# Reshaping a minibinder against a Stenotrophomonas DUF7738 protein

The starting design was a helical, 74-residue minibinder modelled against a DUF7738 domain-containing protein from Stenotrophomonas.

Target sequence: MIKKLFIASFLALGFGACSDGQTADPARGEAKVATDLTFNEDYVEYRGHRLTFKQDLSAWENVLGPTHRNALSDVPDIVVWDDLGIRIYTNYPKDLTVRTVAVTLKGLPEDALAYIAPGEGIRPRSNYAGAISVSAVRVDRNTRVGDIARLSNDRLRIDCSHGINLCTASRKDDQFMDVSTYFGVDDRRYDSIPYEIEFGPGGSGSR

Starting binder: SKQESIDEIIDMIEENKDNFTEESVEKAIEYIETHNFSPMVAGALLLYLAPYLTKKLAKLLPSSPEFRIFFPKK

Co-folded model of the target and the binder:
């Protein structure tokens, strides 16, 4: 079989906690230690260290940690930090610069089916445990994609594509950004809590 | 815009949903791959395409992208 359809069922054992979102919006005051991962206009910040899409795998390893694996092959085209719930895509074979980061927040929708065990392939062993700041908006396991525009005071526009289970965030004040944020959703789209967030310039290195 | 490119591919899939051939599937995959989409976007489009294909044609789908199965609502 050349192609498989996969569902990460790991989030069936997700956080289960309902304590998120109870605190004040980080934009209201000086950030606490509640959010370790931030997606900004064209860079990532993790625990106070900046990562960019002009940097290679080694730079990302220095910040995310050395313990990772190649997801699908013997080459570092897709690299997974299993305990963090984070993976990256490089521009391999052209070079090892990072073109995309993806963060897994919860399991796939119940109506999707492909079996991938936790820690195999592109499925991390653990989901990302915390919250993510997307352009100063806190996104966690209780954040519906459709609420992100309101939570941003309409600085972000959220578009969920017709016919597919994907939503895109774009900044209303910066229409020239090369870097985009994508949310993996189920058939409820705007009413979905995203199971995954992807950030980066995207693109296939093969072109 | 990136959203316009995504919508174009969705429209192409919808226009061909009853008439896919090996050639048109290969063209659809090539189109998705040449638009410099992120892995999530490309994967979502391929997942949308897959239910419209026979088992024989589905073997043409790329083997490496992230895949999710979403049951369509009727």
């Amino acid at each position: 079989m050349i192609k498989k359809l996969f569902i990460a069922s790991f989030l069936a054992l997700g956080f289960g906690a309902c304590s998120d979102g109870q605190t004040a919006d980080p934009a209201r005051g000086e950030a606490k230690v509640a959010t370790d991962l931030t997606f900004n206009e064209d860079y990532v910040e993790y625990r106070g260290h900046r990562l960019t899409f002009k940097q290679d795998l080694s730079a990302w390893e220095n910040v995310l940690g050395p313990t990772h694996r190649n997801a699908l092959s013997d080459v570092p085209d897709i690299v997974v930090w299993d305990d963090l719930g984070i993976r990256i895509y490089t521009n391999y074979p052209k070079d090892l610069t990072v073109r995309t980061v993806a963060v897994t927040l919860k399991g796939l929708p119940e109506d999707a089916l492909a079996y991938i065990a936790p820690g195999e392939g592109i499925r991390p062993r653990s989901n990302y445990a915390g919250a993510i700041s997307v352009s100063a908006v806190r996104v966690d396991r209780n954040t519906r994609v459709g609420d992100i525009a309101r939570l941003s005071n309409d600085r972000l526009r959220i578009d969920c594509s017709h016919g597919i289970n994907l939503c895109t965030a774009s900044r209303k004040d910066d229409q020239f950004m090369d870097v985009s944020t994508y949310f993996g959703v189920d058939d409820r789209r705007y009413d979905s809590i995203p199971y995954e967030i992807e950030f980066g310039p995207g693109g296939s290195g093969s072109r | 815009s990136k959203q316009e490119s995504i919508d174009e591919i969705i429209d192409m899939i919808e226009e061909n949903k009853d008439n896919f051939t090996e050639e048109s599937v290969e063209k659809a995959i090539e189109y998705i791959e040449t638009h410099n989409f992120s892995p999530m976007v490309a994967g979502a489009l391929l997942l949308y395409l897959a239910p419209y294909l026979t088992k024989k044609l589905a073997k043409l789908l790329p083997s490496s992208p992230e895949f999710r199965i979403f049951f369509p609502k009727k």

The binder's first helix lay against target Asp159, Ser161, His162 and Ile164. Its third helix began on the target's strands, with binder Met40 among Leu166, Tyr182, Phe183, Gly184, Glu196 and Glu198. Every structure and outcome here was computed, and none was measured. Each mutant was built on, and compared with, the incumbent, the best design so far.

## 1. H35Q+F67Y

Predicted affinity was essentially unchanged, so the starting design stayed. Binder positions 35 (helix 2) and 67 (helix 5) had no lasting target contact before or after, although the binder shifted.

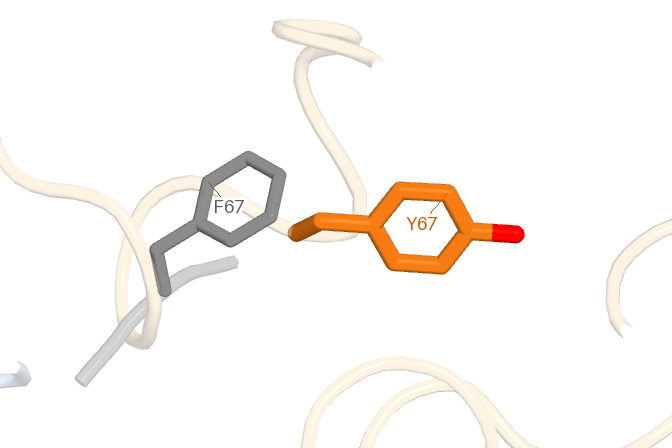
F67Y, with the old binder overlaid on the new pose and no target residue near enough to draw; close-ups show old side chains gray, new ones orange and target residues blue. Dashes in these pictures mark polar contacts in a single prediction; a bond that most other predictions lack is treated as absent in the text.

## 2. N36D+M40L

This mutant was a poorer predicted binder. Binder loop residue Asn36 had made a backbone hydrogen bond with target Gly203, and Met40 had lain across the strands. No reliable pose emerged, leaving it unclear whether the added charge or the branched leucine mattered.

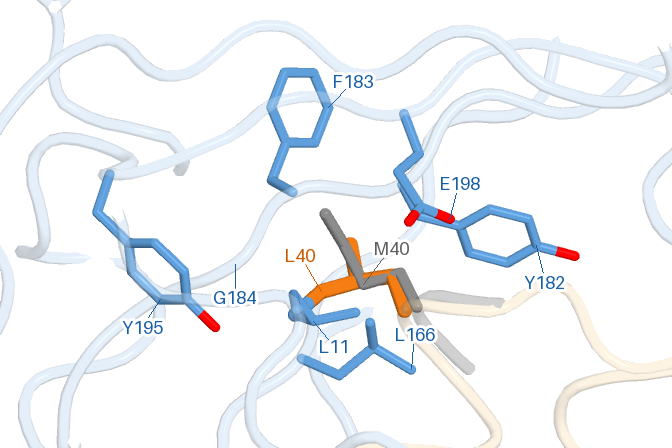
M40L near target Leu166, Tyr182 and Glu198.

## 3. T34A+P39E

Predicted affinity fell steeply, and the mutant could not be placed with confidence. Binder Thr34 in helix 2 had no regular contact, but Pro39 had rested against target Tyr89 and Thr100. Replacing its rigid ring with an acid near target Glu198 may have been costly.

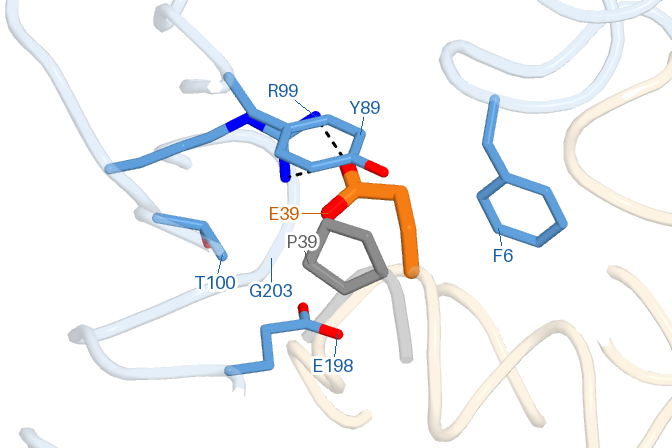
P39E near target Tyr89, Thr100 and Glu198.

## 4. Q3N+F70Y

The mutant was predicted to bind more tightly and became the incumbent. Binder Gln3 had touched target Asp159 and hydrogen-bonded to Ser161; the shorter Asn3 lay against His162. In the shifted pose, binder Ile6 and Asp7 also engaged that histidine. In helix 5, Phe70 had grazed target Ala112, while Tyr70 found no stable partner. The gain plausibly came from helix 1 gathering around His162, though neither mutation was tested alone.

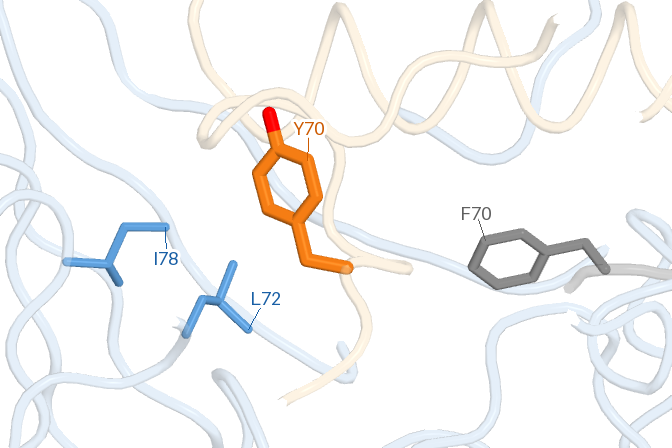
F70Y near target Leu72 and Ile78, with the old binder overlaid on the new pose.

## 5. A58G+E66D

Predicted affinity fell. Binder Glu66 in helix 5 had formed a salt bridge with target Arg99, which Asp66 lost, perhaps for lack of reach. Position 58 stayed out of contact, but glycine could have loosened helix 4.

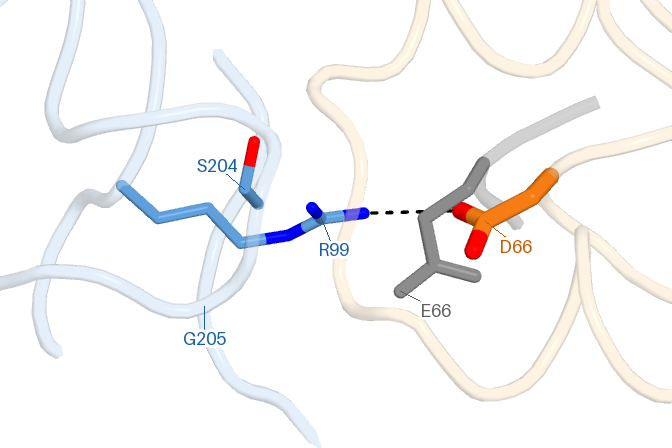
E66D near target Arg99.

## 6. L47M+Y70R

This mutant was predicted to bind more weakly. Binder Leu47 in helix 3 had packed against target Leu113, whereas Met47 only brushed Asp111. Arg70 reached target Ile122, where Tyr70 had lacked a partner, but apparently did not make up for the lost hydrophobic contact.

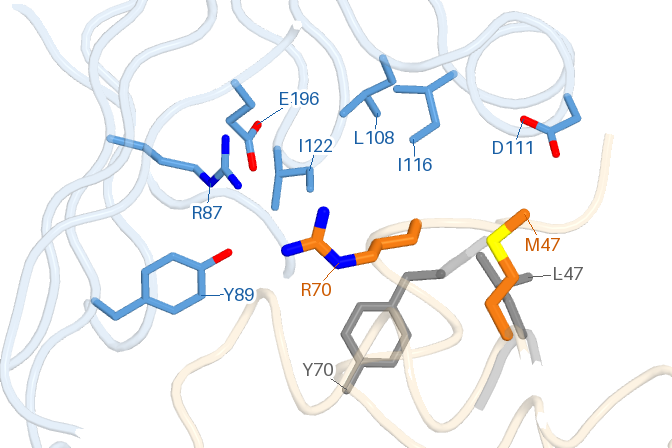
Y70R and L47M near target Asp111, Ile116 and Ile122, with the old binder overlaid on the new pose.

## 7. F37L+L61N

The result was a much poorer predicted binder with no dependable pose. Both binder positions lay in loops: Phe37 had skimmed target Gly202, Gly203 and Ser204, and Leu61 had no consistent contact. So little interface hardly explained the drop; the binder's own packing may have suffered.

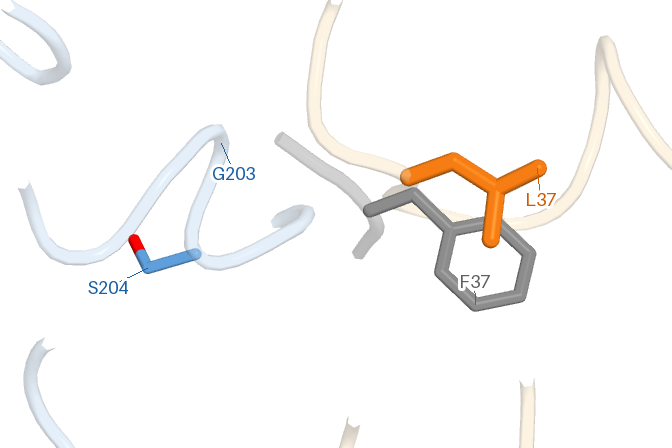
F37L near target Gly203 and Ser204.

## 8. F37L+V41I

Predicted affinity declined. Binder Leu37 lost the light contact that phenylalanine had made with the target loop. In helix 3, Ile41 met target Leu166 and Tyr182 just as valine had, so its extra bulk brought no new partner.

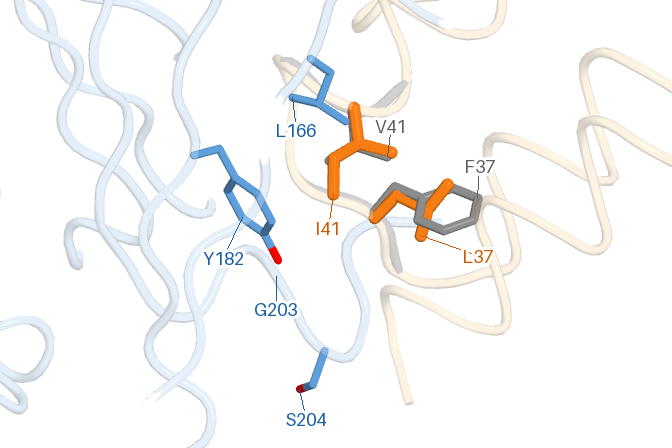
V41I and F37L near target Leu166, Tyr182, Gly203 and Ser204.

## 9. L61E+P62Y

The mutant was predicted to bind far more weakly. Neither binder loop position held a target contact before or after, yet the pose moved and binder Ile10 left target His162. Removing a hydrophobic leucine and a rigid proline may have disturbed the scaffold.

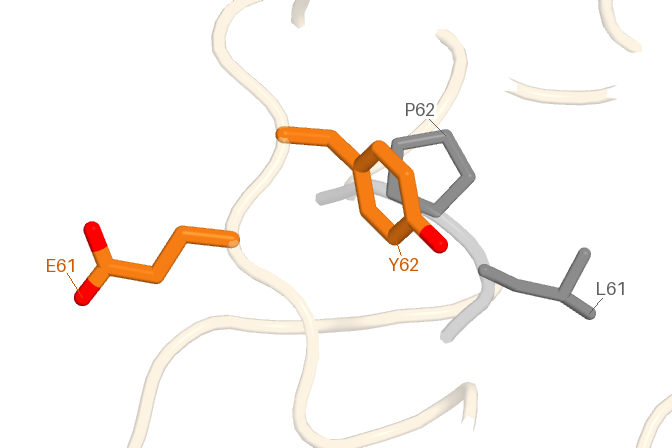
L61E and P62Y, with the old binder overlaid on the new pose and no target residue near enough to draw.

## 10. K2E+H35N

Predicted affinity rose, and both mutations were carried forward. Binder Lys2 in helix 1 had hydrogen-bonded to the backbone of target Pro201. Glu2 instead packed and hydrogen-bonded with Tyr182, whose hydroxyl suits a carboxylate. The shift also gave binder Asn3 a hydrogen bond to target His162. Position 35 remained out of contact, making Glu2 the likelier, though unproven, contributor.

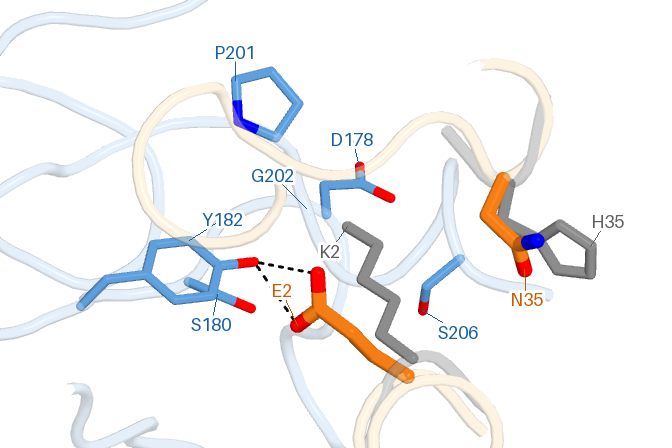
K2E and H35N, with target Tyr182 and Pro201 among the residues drawn.

## 11. A44K+I69K

This better predicted binder became the new incumbent. Binder Ala44 in helix 3 had scarcely reached target Ile164 and Leu166. Lys44 lay along Asn165 and Leu166, hydrogen-bonding to the Asn165 backbone and to Tyr195.

In helix 5, binder Ile69 had lacked a steady partner. Lys69 packed against target Leu108, Ile116 and Ile122 and formed a salt bridge with Glu196, despite the like charge of nearby Arg87. Binder Glu66 now paired with that arginine and engaged Tyr89. Both sites seemed to suit lysine's long hydrocarbon stem and charged tip.

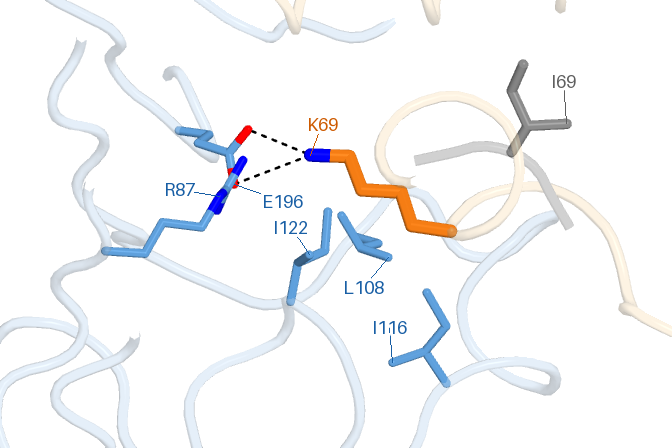
I69K among target Arg87, Leu108, Ile116, Ile122 and Glu196.

## 12. N3I+Y48L

Predicted affinity dropped sharply. Binder Asn3 had hydrogen-bonded to target His162 and Thr168; Ile3 touched His162 and Val179 but could not replace those polar bonds. In helix 3, Leu48 kept tyrosine's contact with target Ile164, pointing suspicion toward position 3.

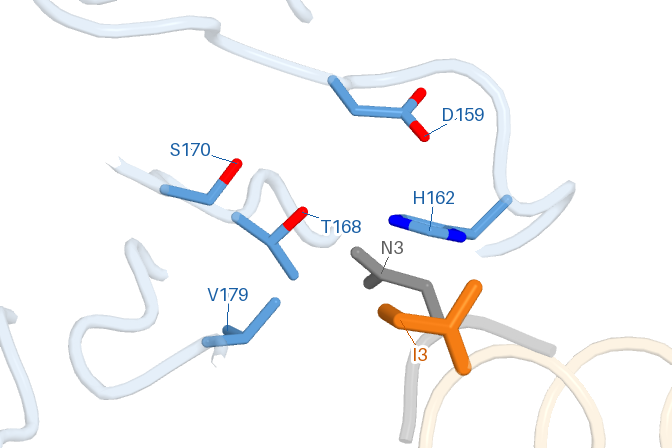
N3I near target His162, Thr168 and Val179.

## 13. N3I+M40L

This was a far poorer predicted binder. Binder Ile3 again gave up asparagine's hydrogen bonds, touching only target Thr168. Leu40 kept much of methionine's packing but lost target Phe183 and Glu196. Either loss could have contributed.

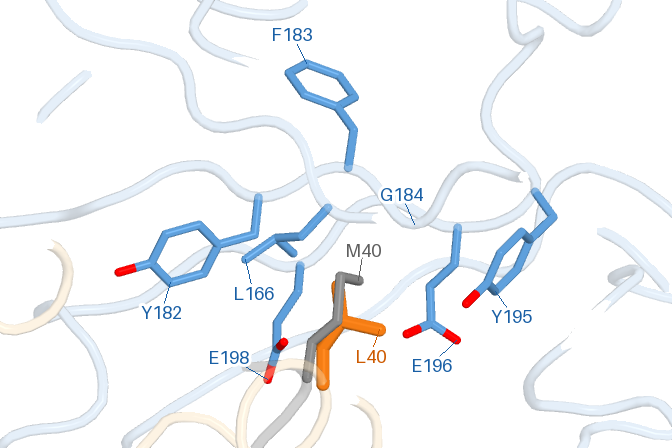
M40L among target Leu166, Tyr182, Phe183, Gly184, Glu196 and Glu198.

## 14. M40I+F71D

The mutant was predicted to bind much more weakly. Binder Ile40 missed target Phe183, Gly184 and Glu196, suggesting that this site preferred methionine's unbranched reach. In the binder's tail, Asp71 lost phenylalanine's faint contact with target Tyr115, and nearby Lys69 left target Leu108 and Ile116.

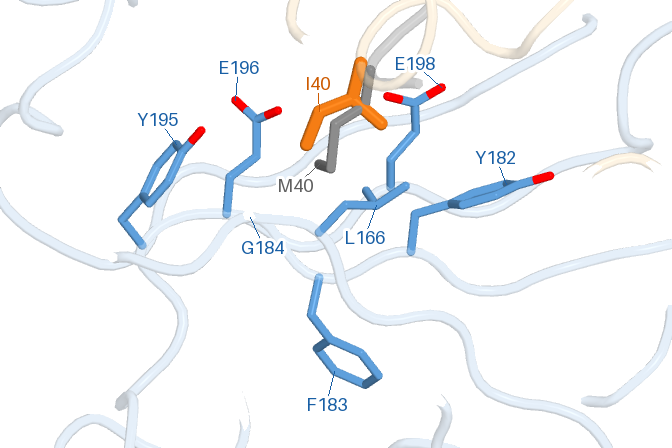
M40I among target Leu166, Tyr182, Phe183, Gly184, Glu196 and Glu198.

## 15. I6L+I10V

Predicted affinity fell a long way despite these conservative helix 1 swaps. Binder Leu6 still met target His162, but the smaller Val10 only grazed His162 and Ile164, where isoleucine had packed. Binder Asn3 also lost its bond to His162, suggesting a close fit was needed here.

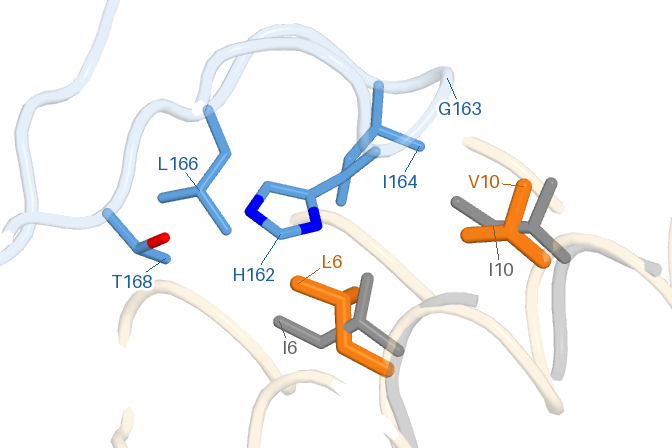
I6L and I10V near target His162, Gly163 and Ile164.

## 16. N3M+E66K

This mutant was predicted to bind far more weakly. Binder Met3 touched target His162 and Thr168 without asparagine's hydrogen bonds, and binder Ile6, Asp7 and Ile10 all let go of His162. Lys66 lost glutamate's links to target Arg87 and Tyr89, as might be expected from reversing a charge beside arginine.

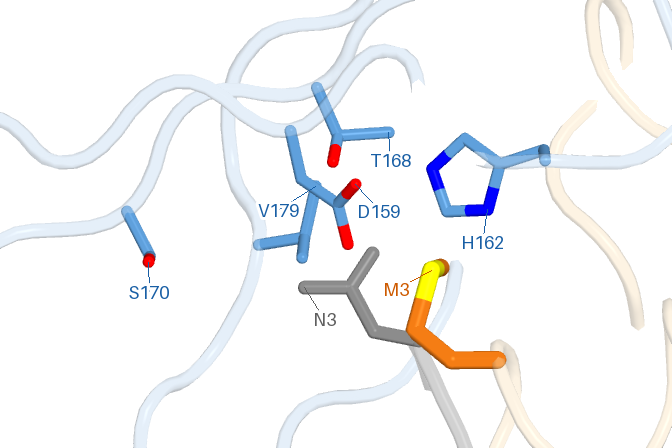
N3M near target His162 and Thr168.

## What the target wants from a binder

The best design was mutant 11, carrying K2E+Q3N+H35N+A44K+I69K+F70Y. It had a confidently modelled interface and was predicted to bind far more tightly than the start.

Final binder: SENESIDEIIDMIEENKDNFTEESVEKAIEYIETNNFSPMVAGKLLLYLAPYLTKKLAKLLPSSPEFRKYFPKK

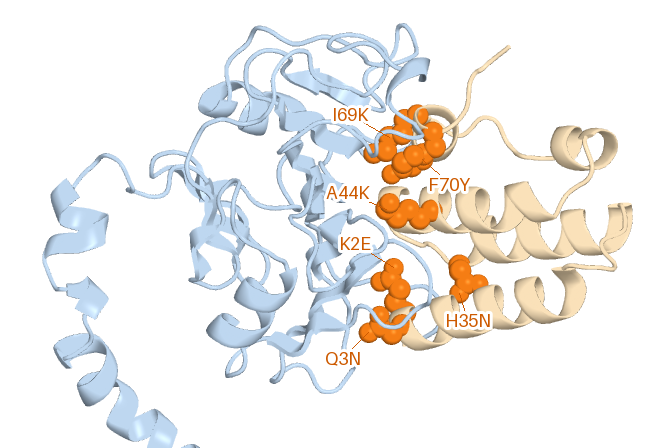
The final complex, with the target pale blue, the binder pale orange and side chains that differ from the start as orange spheres.

Because mutations came in pairs, individual preferences remained inferences. Around target His162, the predictions favored a short polar Asn3, supported by Asp7 and snugly fitting Ile6 and Ile10. On the strands, they favored binder Pro39, unbranched Met40 and compact Val41, with Glu2 meeting target Tyr182.

They also favored long, charged side chains on the binder: Lys44 reaching target Asn165 and Tyr195, Glu66 pairing with Arg87, and Lys69 crossing a hydrophobic patch to Glu196. Binder Tyr70 ended up beside them, against target Pro109 and hydrogen-bonded to Tyr195.

The predictions argued against hydrophobic replacements at binder position 3, branching at 40, a smaller residue at 10, and shortening or reversing the acid at 66. They also advised care with loop residues Phe37, Leu61 and Pro62, since mutants that changed them lost predicted affinity even though they had little or no target contact.